# Substitutions in a nanobody against a bacterial SEC-C motif-containing protein

A tryptophan on a strand of the target, a bacterial SEC-C motif-containing protein, marked a site assembled from strands, helices and loops. All structures and outcomes described here were computed predictions, and laboratory measurements might tell a different story.

Target sequence: MKESMDTCPCGSGKAFSECCEPFIRRTSKPHTAEQLMRSRFSAYTLNEVDYLWETHHPNYRAGLTKEAISHSAKNTDWTRLDVLDHQWTENSTTAIVEFKAFFNENGKEQNLHERSNFVKEGDQWLYTDGDFNPQRASNKTIGRNDPCPCGSGKKYKKCCGR

Starting nanobody: EVQLQESGGGLVQAGGSLRLSCAASGSTFSNNYMGWYRQAPGKQREVVAVIFNDGVLYYVDSVKGRFTISRDNAKNTVYLQMNSLKPEDTAVYYCNVSYLYGGYRAEWGKGTLVTVSS

Predicted starting complex, target first:
């Protein structure tokens, strides 16, 4: 792995300073929903609570607090992001980004698979909501011997799948 | 496809107590949290109390010292013990399970009405 300062946490392969940092520091705005999604992942790994709050659409924050964001970011060891699909066209005000976000828990790598919705208001892309188990991407089938998606470290058949 | 079932609401006199419970069923992921929220007539839904999966608690100031949130992870159930109830606590109380992992998803119960009479 290259030095961490040369590589953006979002997994783009670019330097942080040329990828997500300008967005998180507000010196530039994401042009696409994918750029926003990547910057929000980087912000989670860096505990950038205000950025995460400000880039989440206010009408979709029901139940969310800055304290919850901070707690989640500090207590999740996010390791990488795989962007799987980006449904967007030039001049669209809506977009979908499908991704897997990976984290370590109990000594094992786990992932969340989400299909996320985004809207553009003025010049700003905003995250709205997502489907944590997208039917098209997840296929909904977990092998009996696969790691349990709950993060227990047990096989599926011995945990959520019994 | 998390499903939430609230119970324990009702009519109570000021100064009284109620205990709300909410059982969640379906798949869950690590690092979720559960909470209670309320919506009074003509107001926006507000957070009342949250309990994280590691046991850390949050309460809105107006209920501190009167309400206690707890959870039973084996039953995937969250409770709200409401003591010293006041008429201004009258609201529909909603249970919530939230997932916050690079995105945000909340599942909500249908709500249970709590009415506090003077």
């Amino acid at each position: 792995m290259k030095e961490s300062m040369d590589t953006c946490p979002c997994g783009s392969g670019k330097a942080f300073s040329e990828c997500c940092e300008p967005f998180i520091r507000r010196t530039s705005k994401p042009h696409t929903a994918e750029q926003l999604m990547r910057s929000r992942f980087s912000a989670y790994t860096l505990n950038e609570v205000d950025y995460l709050w400000e880039t989440h659409h206010p009408n979709y924050r029901a139940g969310l607090t800055k304290e919850a964001i901070s707690h989640s970011a500090k207590n999740t060891d996010w390791t990488r992001l795989d962007v799987l699909d980006h449904q967007w066209t030039e001049n669209s005000t809506t977009a979908i980004v499908e991704f897997k976000a990976f984290f370590n828990e109990n000594g094992k790598e786990q992932n969340l698979h989400e299909r996320s919705n985004f809207v553009k208001e003025g010049d700003q892309w905003l995250y709205t909501d997502g489907d944590f188990n997208p039917q098209r991407a997840s296929n909904k089938t977990i092998g009996r011997n696969d790691p349990c998606p709950c993060g227990s470290g047990k096989k599926y058949k011995k945990c959520c799948g019994r | 496809e998390v499903q939430l079932q609230e119970s324990g609401g009702g009519l109570v006199q000021a100064g009284g107590s109620l205990r709300l419970s909410c059982a969640a069923s379906g798949s869950t992921f690590s690092n979720n949290y559960m909470g209670w929220y309320r919506q009074a007539p003509g107001k926006q839904r507000e957070v009342v109390a949250v309990i994280f999966n590691d046991g850390v608690l949050y309460y809105v100031d107006s209920v501190k010292g009167r309400f206690t949130i707890s959870r039973d992870n084996a039953k995937n159930t969250v409770y709200l013990q409401m003591n010293s109830l006041k008429p201004e606590d009258t609201a529909v109380y909603y249970c919530n399970v939230s997932y916050l992992y690079g995105g945000y998803r909340a599942e909500w119960g249908k709500g249970t009405l709590v009415t506090v009479s003077s």

Residues were numbered sequentially along each chain, without an antibody numbering scheme. That tryptophan, target W78, met Y101 in the nanobody's third binding loop, CDR3. CDR1 reached target T76 and E105, CDR2 lay against the target helix carrying A68 and H71, and the framework covered target A62 and G63. Each candidate carried substitutions in the nanobody and was compared with the template, the best design up to that point.

1. R105→L replaced a CDR3 arginine that rested on target F132. The substitution was predicted to be tolerated, and the template stayed. Leucine still reached F132 in a shifted pose, suggesting that this contact did not require a charge.

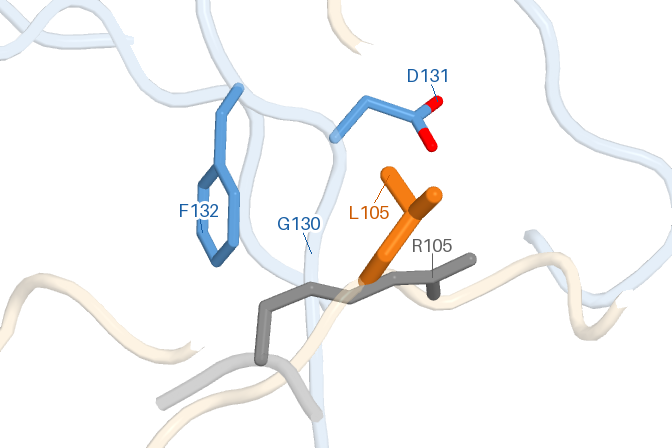
R105→L beside target D131 and F132, with the old side chain gray, the new one orange and target residues blue. Here and below, any dashes link polar atoms that lie close in one sampled model; a bond that most other predictions lack is treated as absent in the text.

2. N31→I changed the CDR1 asparagine that hydrogen-bonded to target T76. Predicted binding was far weaker. The candidate could not be placed reliably, so losing the polar amide was only a possible explanation.

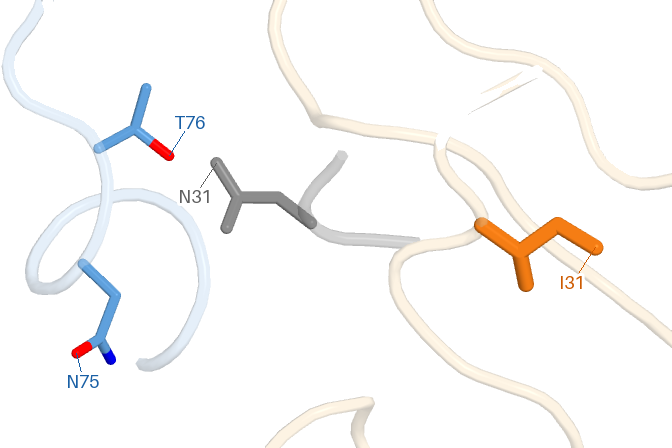
N31→I overlaid on the template's pose, near target N75 and T76.

3. N31→Y/Y104→M altered the same asparagine and a CDR3 tyrosine lying against target H56, A62, G63 and L64. The candidate ranked far worse. No dependable pose emerged, and the two effects could not be separated.

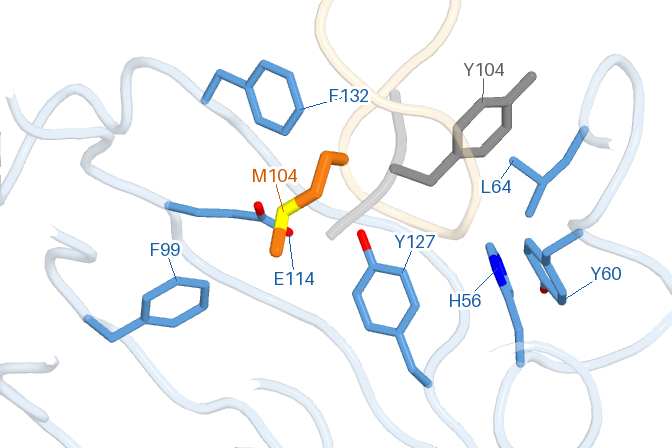
Y104→M overlaid on the template's pose, near target H56, L64 and Y127.

4. G102→L added a side chain where a CDR3 glycine had only grazed target R40, Y44 and W78. Predicted binding was stronger, and this candidate became the template. Leucine nestled among target F41, Y44, W78, F99 and A101, while the backbone of binder Y101 gained a hydrogen bond to target Y44. Filling a largely aromatic pocket with nonpolar surface probably explained the gain.

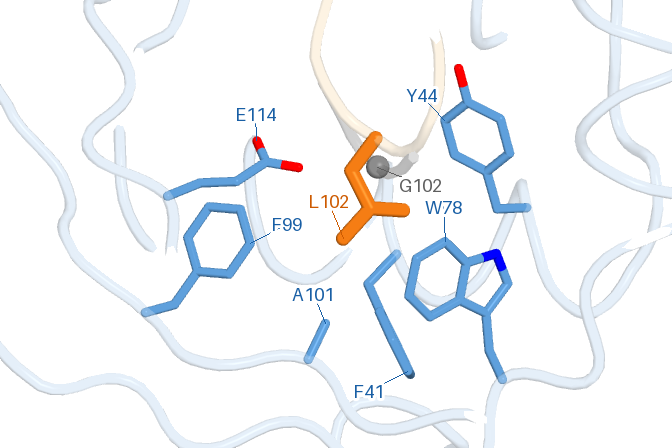
G102→L among target F41, Y44, W78 and F99.

5. Y101→W/G103→E changed the tyrosine touching target Y44, W78 and L112, and a CDR3 glycine whose backbone bonded to target E114. The ranking hardly moved, so neither was kept. Tryptophan added contacts with target T76 and F103 but lost the Y44 bond. Glutamate hydrogen-bonded to target S116, although repulsion from nearby E114 may have offset any benefit.

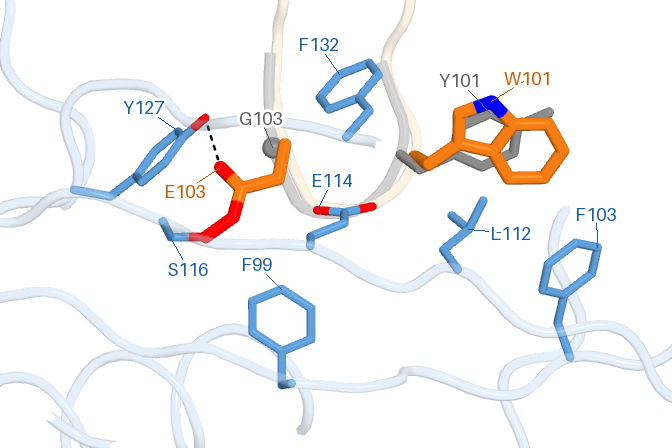
Y101→W/G103→E with target F103, L112, E114 and S116.

6. Y99→L/Y101→F replaced two CDR3 tyrosines, the first against target L112 and F132, the second against target Y44, W78 and L112. The pair was predicted to be tolerated, leaving the template unchanged. Leucine retained F132, and phenylalanine met target T76, W78, F103 and L112. Neither hydroxyl seemed essential.

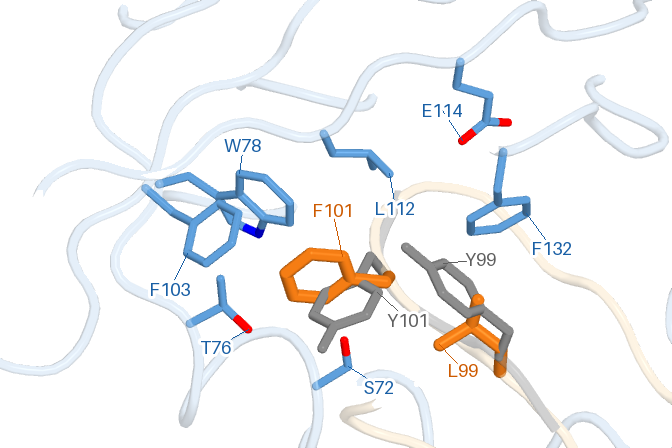
Y99→L/Y101→F with target W78, F103, L112 and F132.

7. Y33→K/Y58→W exchanged a CDR1 tyrosine, which touched target A68 and bonded to the G63 backbone, and a CDR2 tyrosine resting on target E67. The candidate was predicted to bind far worse. Its placement was too uncertain for contacts to reveal why.

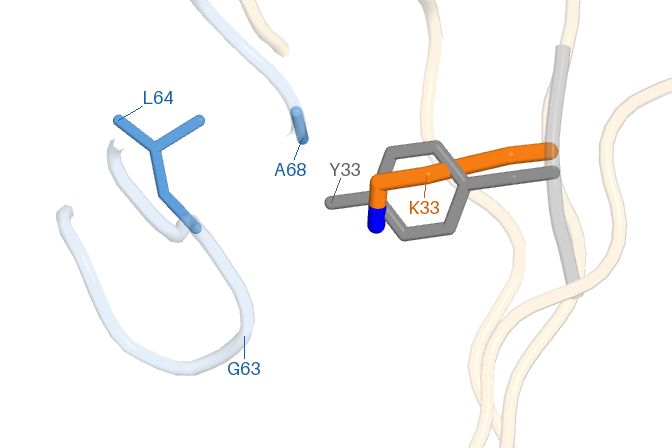
Y33→K near target G63, L64 and A68.

8. Y104→L removed the ring that lay against target H56, A62 and L64 and hydrogen-bonded to the backbone of the latter two. This was predicted to be damaging. Leucine touched only target G63 and L64, and the position's hydrogen bonds disappeared, including its backbone bond to target Y127. This target loop apparently suited tyrosine's combination of ring and hydroxyl.

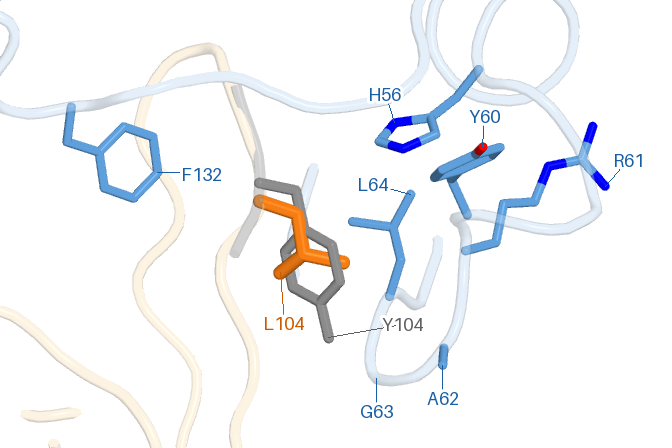
Y104→L beside target H56, A62, G63 and L64.

9. V56→H/L100→W enlarged a CDR2 valine on target H71 and a CDR3 leucine on target L64, A68 and S72. Predicted binding became much weaker. Histidine kept H71, while tryptophan left A68 and reached target Y44, L52 and I69. The bulky ring may have fitted poorly beside the helix, but the contacts offered no clear cause.

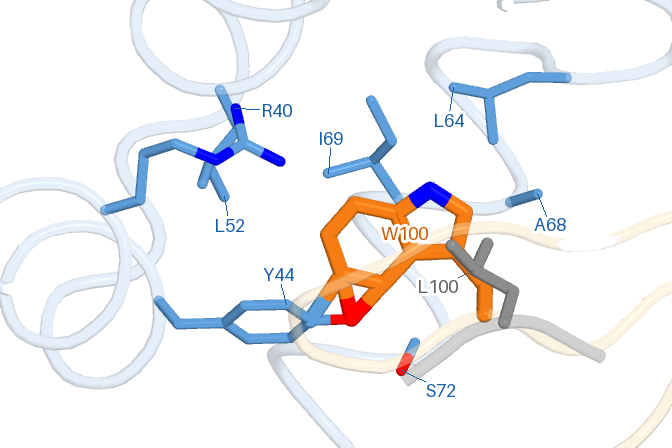
L100→W among target Y44, L52, L64, I69 and S72.

10. L57→T/Y99→R changed a CDR2 leucine with no lasting target contact and the tyrosine on target L112 and F132. The candidate ranked better, and both substitutions entered the template. Threonine also lacked a steady partner and arginine kept only F132, so the contacts left the gain unexplained.

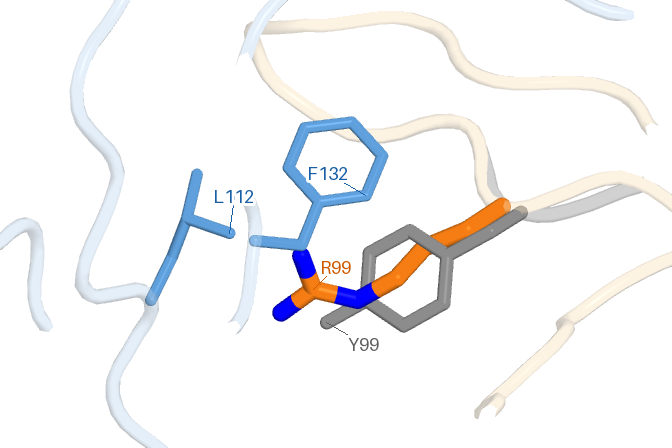
Y99→R beside target L112 and F132.

11. R99→D/G103→D put acids in place of the arginine on target F132 and the glycine skimming target E114, Y127 and F132. Predicted binding was weaker. Binder D99 had no steady contact, and D103 bonded to target S116 but sat near E114. Lost packing and charge repulsion could both have contributed.

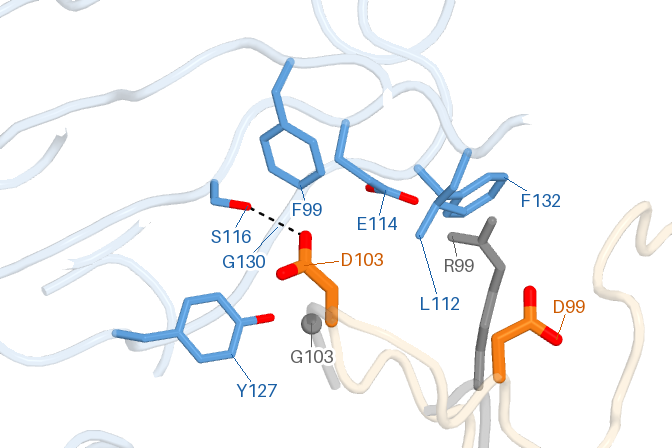
R99→D/G103→D with target E114, S116, Y127 and F132.

12. R105→L/A106→G altered the other arginine on target F132 and a CDR3 alanine brushing target A62. This candidate ranked far worse. Leucine held F132, but the pose moved and binder Y104 lost its bond to the target L64 backbone. Because R105→L alone had been tolerated, albeit in an earlier template, added flexibility from glycine was a plausible cause.

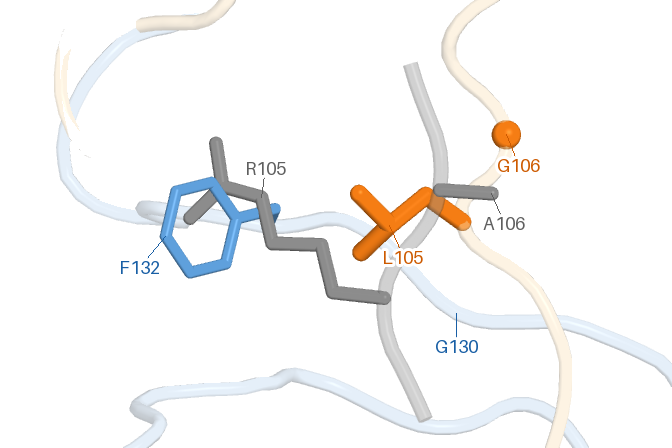
R105→L/A106→G near target G130 and F132, with the template overlaid on the new pose.

13. Y101→M/L102→S replaced the tyrosine contacting target Y44, W78 and F103, and the leucine in the aromatic pocket. The pair was predicted to be severely damaging. In a rearranged pose, methionine moved toward target F41 and Y44, serine bonded to target E114, and binder Y33 and Y37 lost their bonds to target G63. Removing a nonpolar anchor may have unsettled the wider interface.

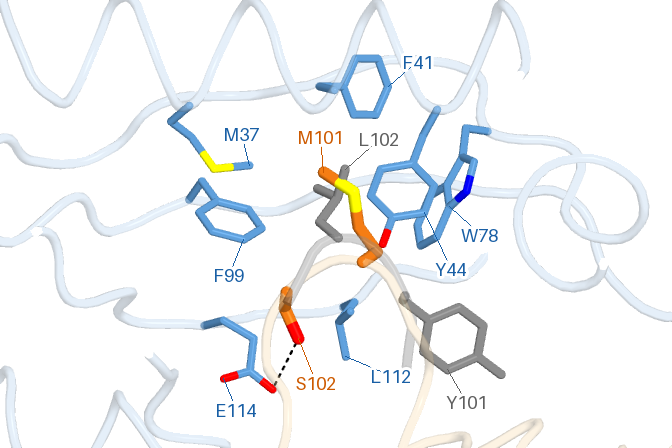
Y101→M/L102→S among target F41, Y44, W78 and E114.

14. Y101→L/G103→S changed that same tyrosine on target W78 and the glycine skimming target E114. The candidate was predicted to bind better and became the template. Leucine lay against target T76, W78 and F103, and serine hydrogen-bonded to E114, though binder Y33 lost its bond to target G63. A small neutral donor plausibly suited the acid, but either substitution could have supplied the gain.

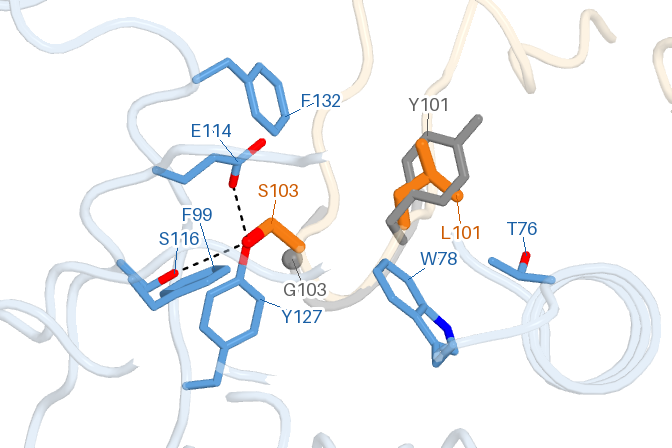
Y101→L/G103→S with target T76, W78 and E114.

15. S30→Y/N31→V altered a CDR1 serine that by then had no steady partner, and the asparagine, now bonded to target E105. The candidate ranked worse. Tyrosine merely brushed E105 and valine made no lasting contact, pointing to the lost hydrogen bond as a likely cost.

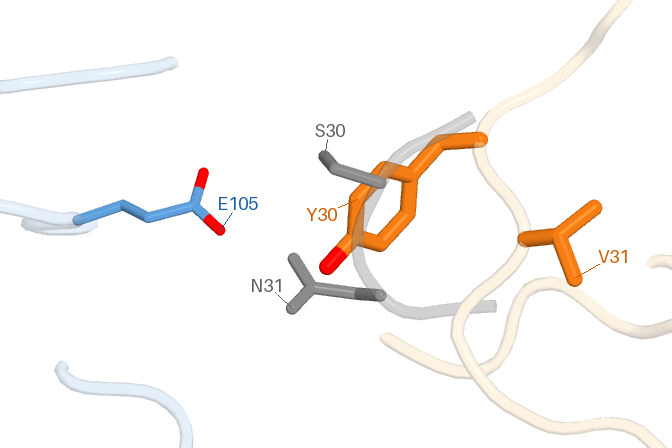
S30→Y/N31→V near target E105, with the template overlaid on the new pose.

16. N31→E/R99→Y replaced the asparagine bonded to target E105 and the arginine on target F132. Weaker binding was predicted. The restored tyrosine touched target L112 and F132, while glutamate found no steady partner. An acid probably suited E105 poorly, although the reversion may also have mattered.

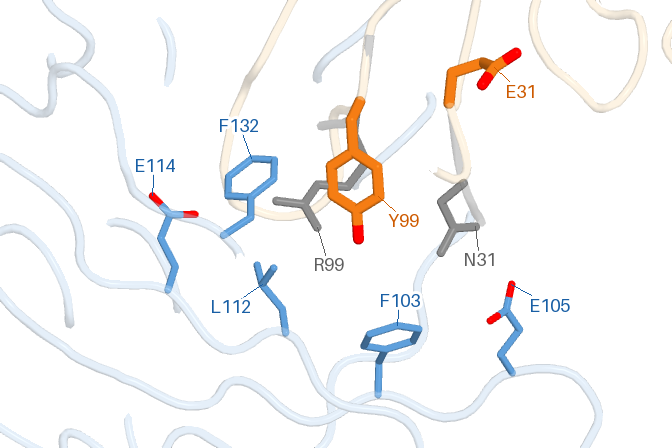
N31→E/R99→Y with target E105, L112 and F132.

17. Y58→S/S103→F shrank the tyrosine on target E67 and enlarged the serine bonded to target E114. Together they were predicted to be damaging. Binder S58 scarcely reached E67, and phenylalanine spread over target L112, E114, Y127 and F132 without the hydrogen bond. Binder L102 also lost target M37, so the added packing apparently failed to cover the losses.

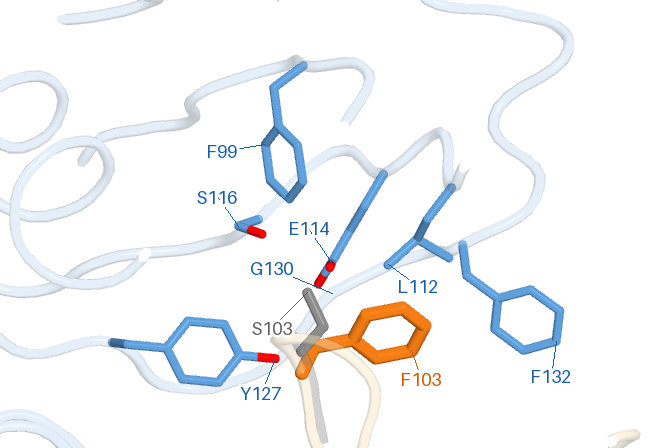
S103→F among target L112, E114, Y127 and F132.

18. L102→D/S103→R put charges in place of the pocket leucine and the serine bonded to target E114. The candidate ranked worse. Aspartate formed a salt bridge with target R40 and arginine with E114, but the arginine also approached R40's like charge, and the pose shifted. The salt bridges probably could not repay the lost packing and the cost of burying charges.

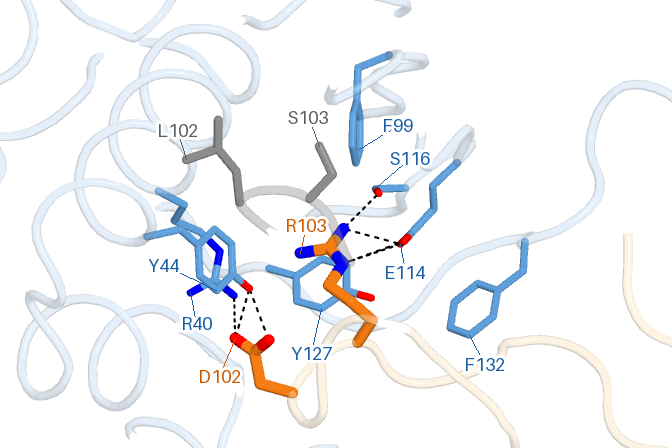
L102→D/S103→R near target R40, Y44 and E114, with the template overlaid on the new pose.

Candidate 14 was the best design overall. Carrying L57→T/Y99→R/Y101→L/G102→L/G103→S, it ranked far better than the starting nanobody, and its interface was predicted with confidence.

Final nanobody: EVQLQESGGGLVQAGGSLRLSCAASGSTFSNNYMGWYRQAPGKQREVVAVIFNDGVTYYVDSVKGRFTISRDNAKNTVYLQMNSLKPEDTAVYYCNVSRLLLSYRAEWGKGTLVTVSS

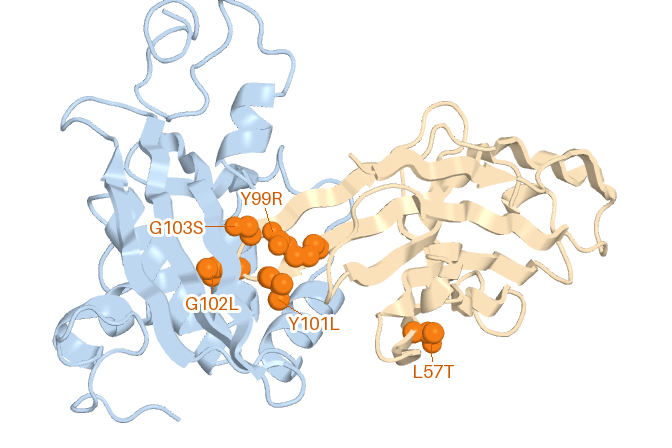
The final complex, with the target pale blue, the binder pale orange and side chains that differ from the start as orange spheres.

The predictions favored an interface centred on CDR3. The clearest preference was for leucine at binder position 102, filling the pocket around target F41, Y44, W78 and F99. Binder L100 lay along the target helix, and Y104 provided a ring and hydrogen bonds that leucine could not replace. Position 101 accepted several hydrophobic side chains against target W78, with leucine favored alongside a small, neutral S103 facing target E114. Binder R99 was favored together with T57.

Outside CDR3, the predictions favored keeping binder N31 as a neutral hydrogen-bonding residue, along with Y33 and Y58. They disfavored candidates with polar or charged residues at 102, tryptophan at 100 or glycine at 106, and no candidate with bulk or charge at 103 improved on its template. Most of these cautions came from paired substitutions, which made them less certain than the preferences for leucine at 102 and tyrosine at 104.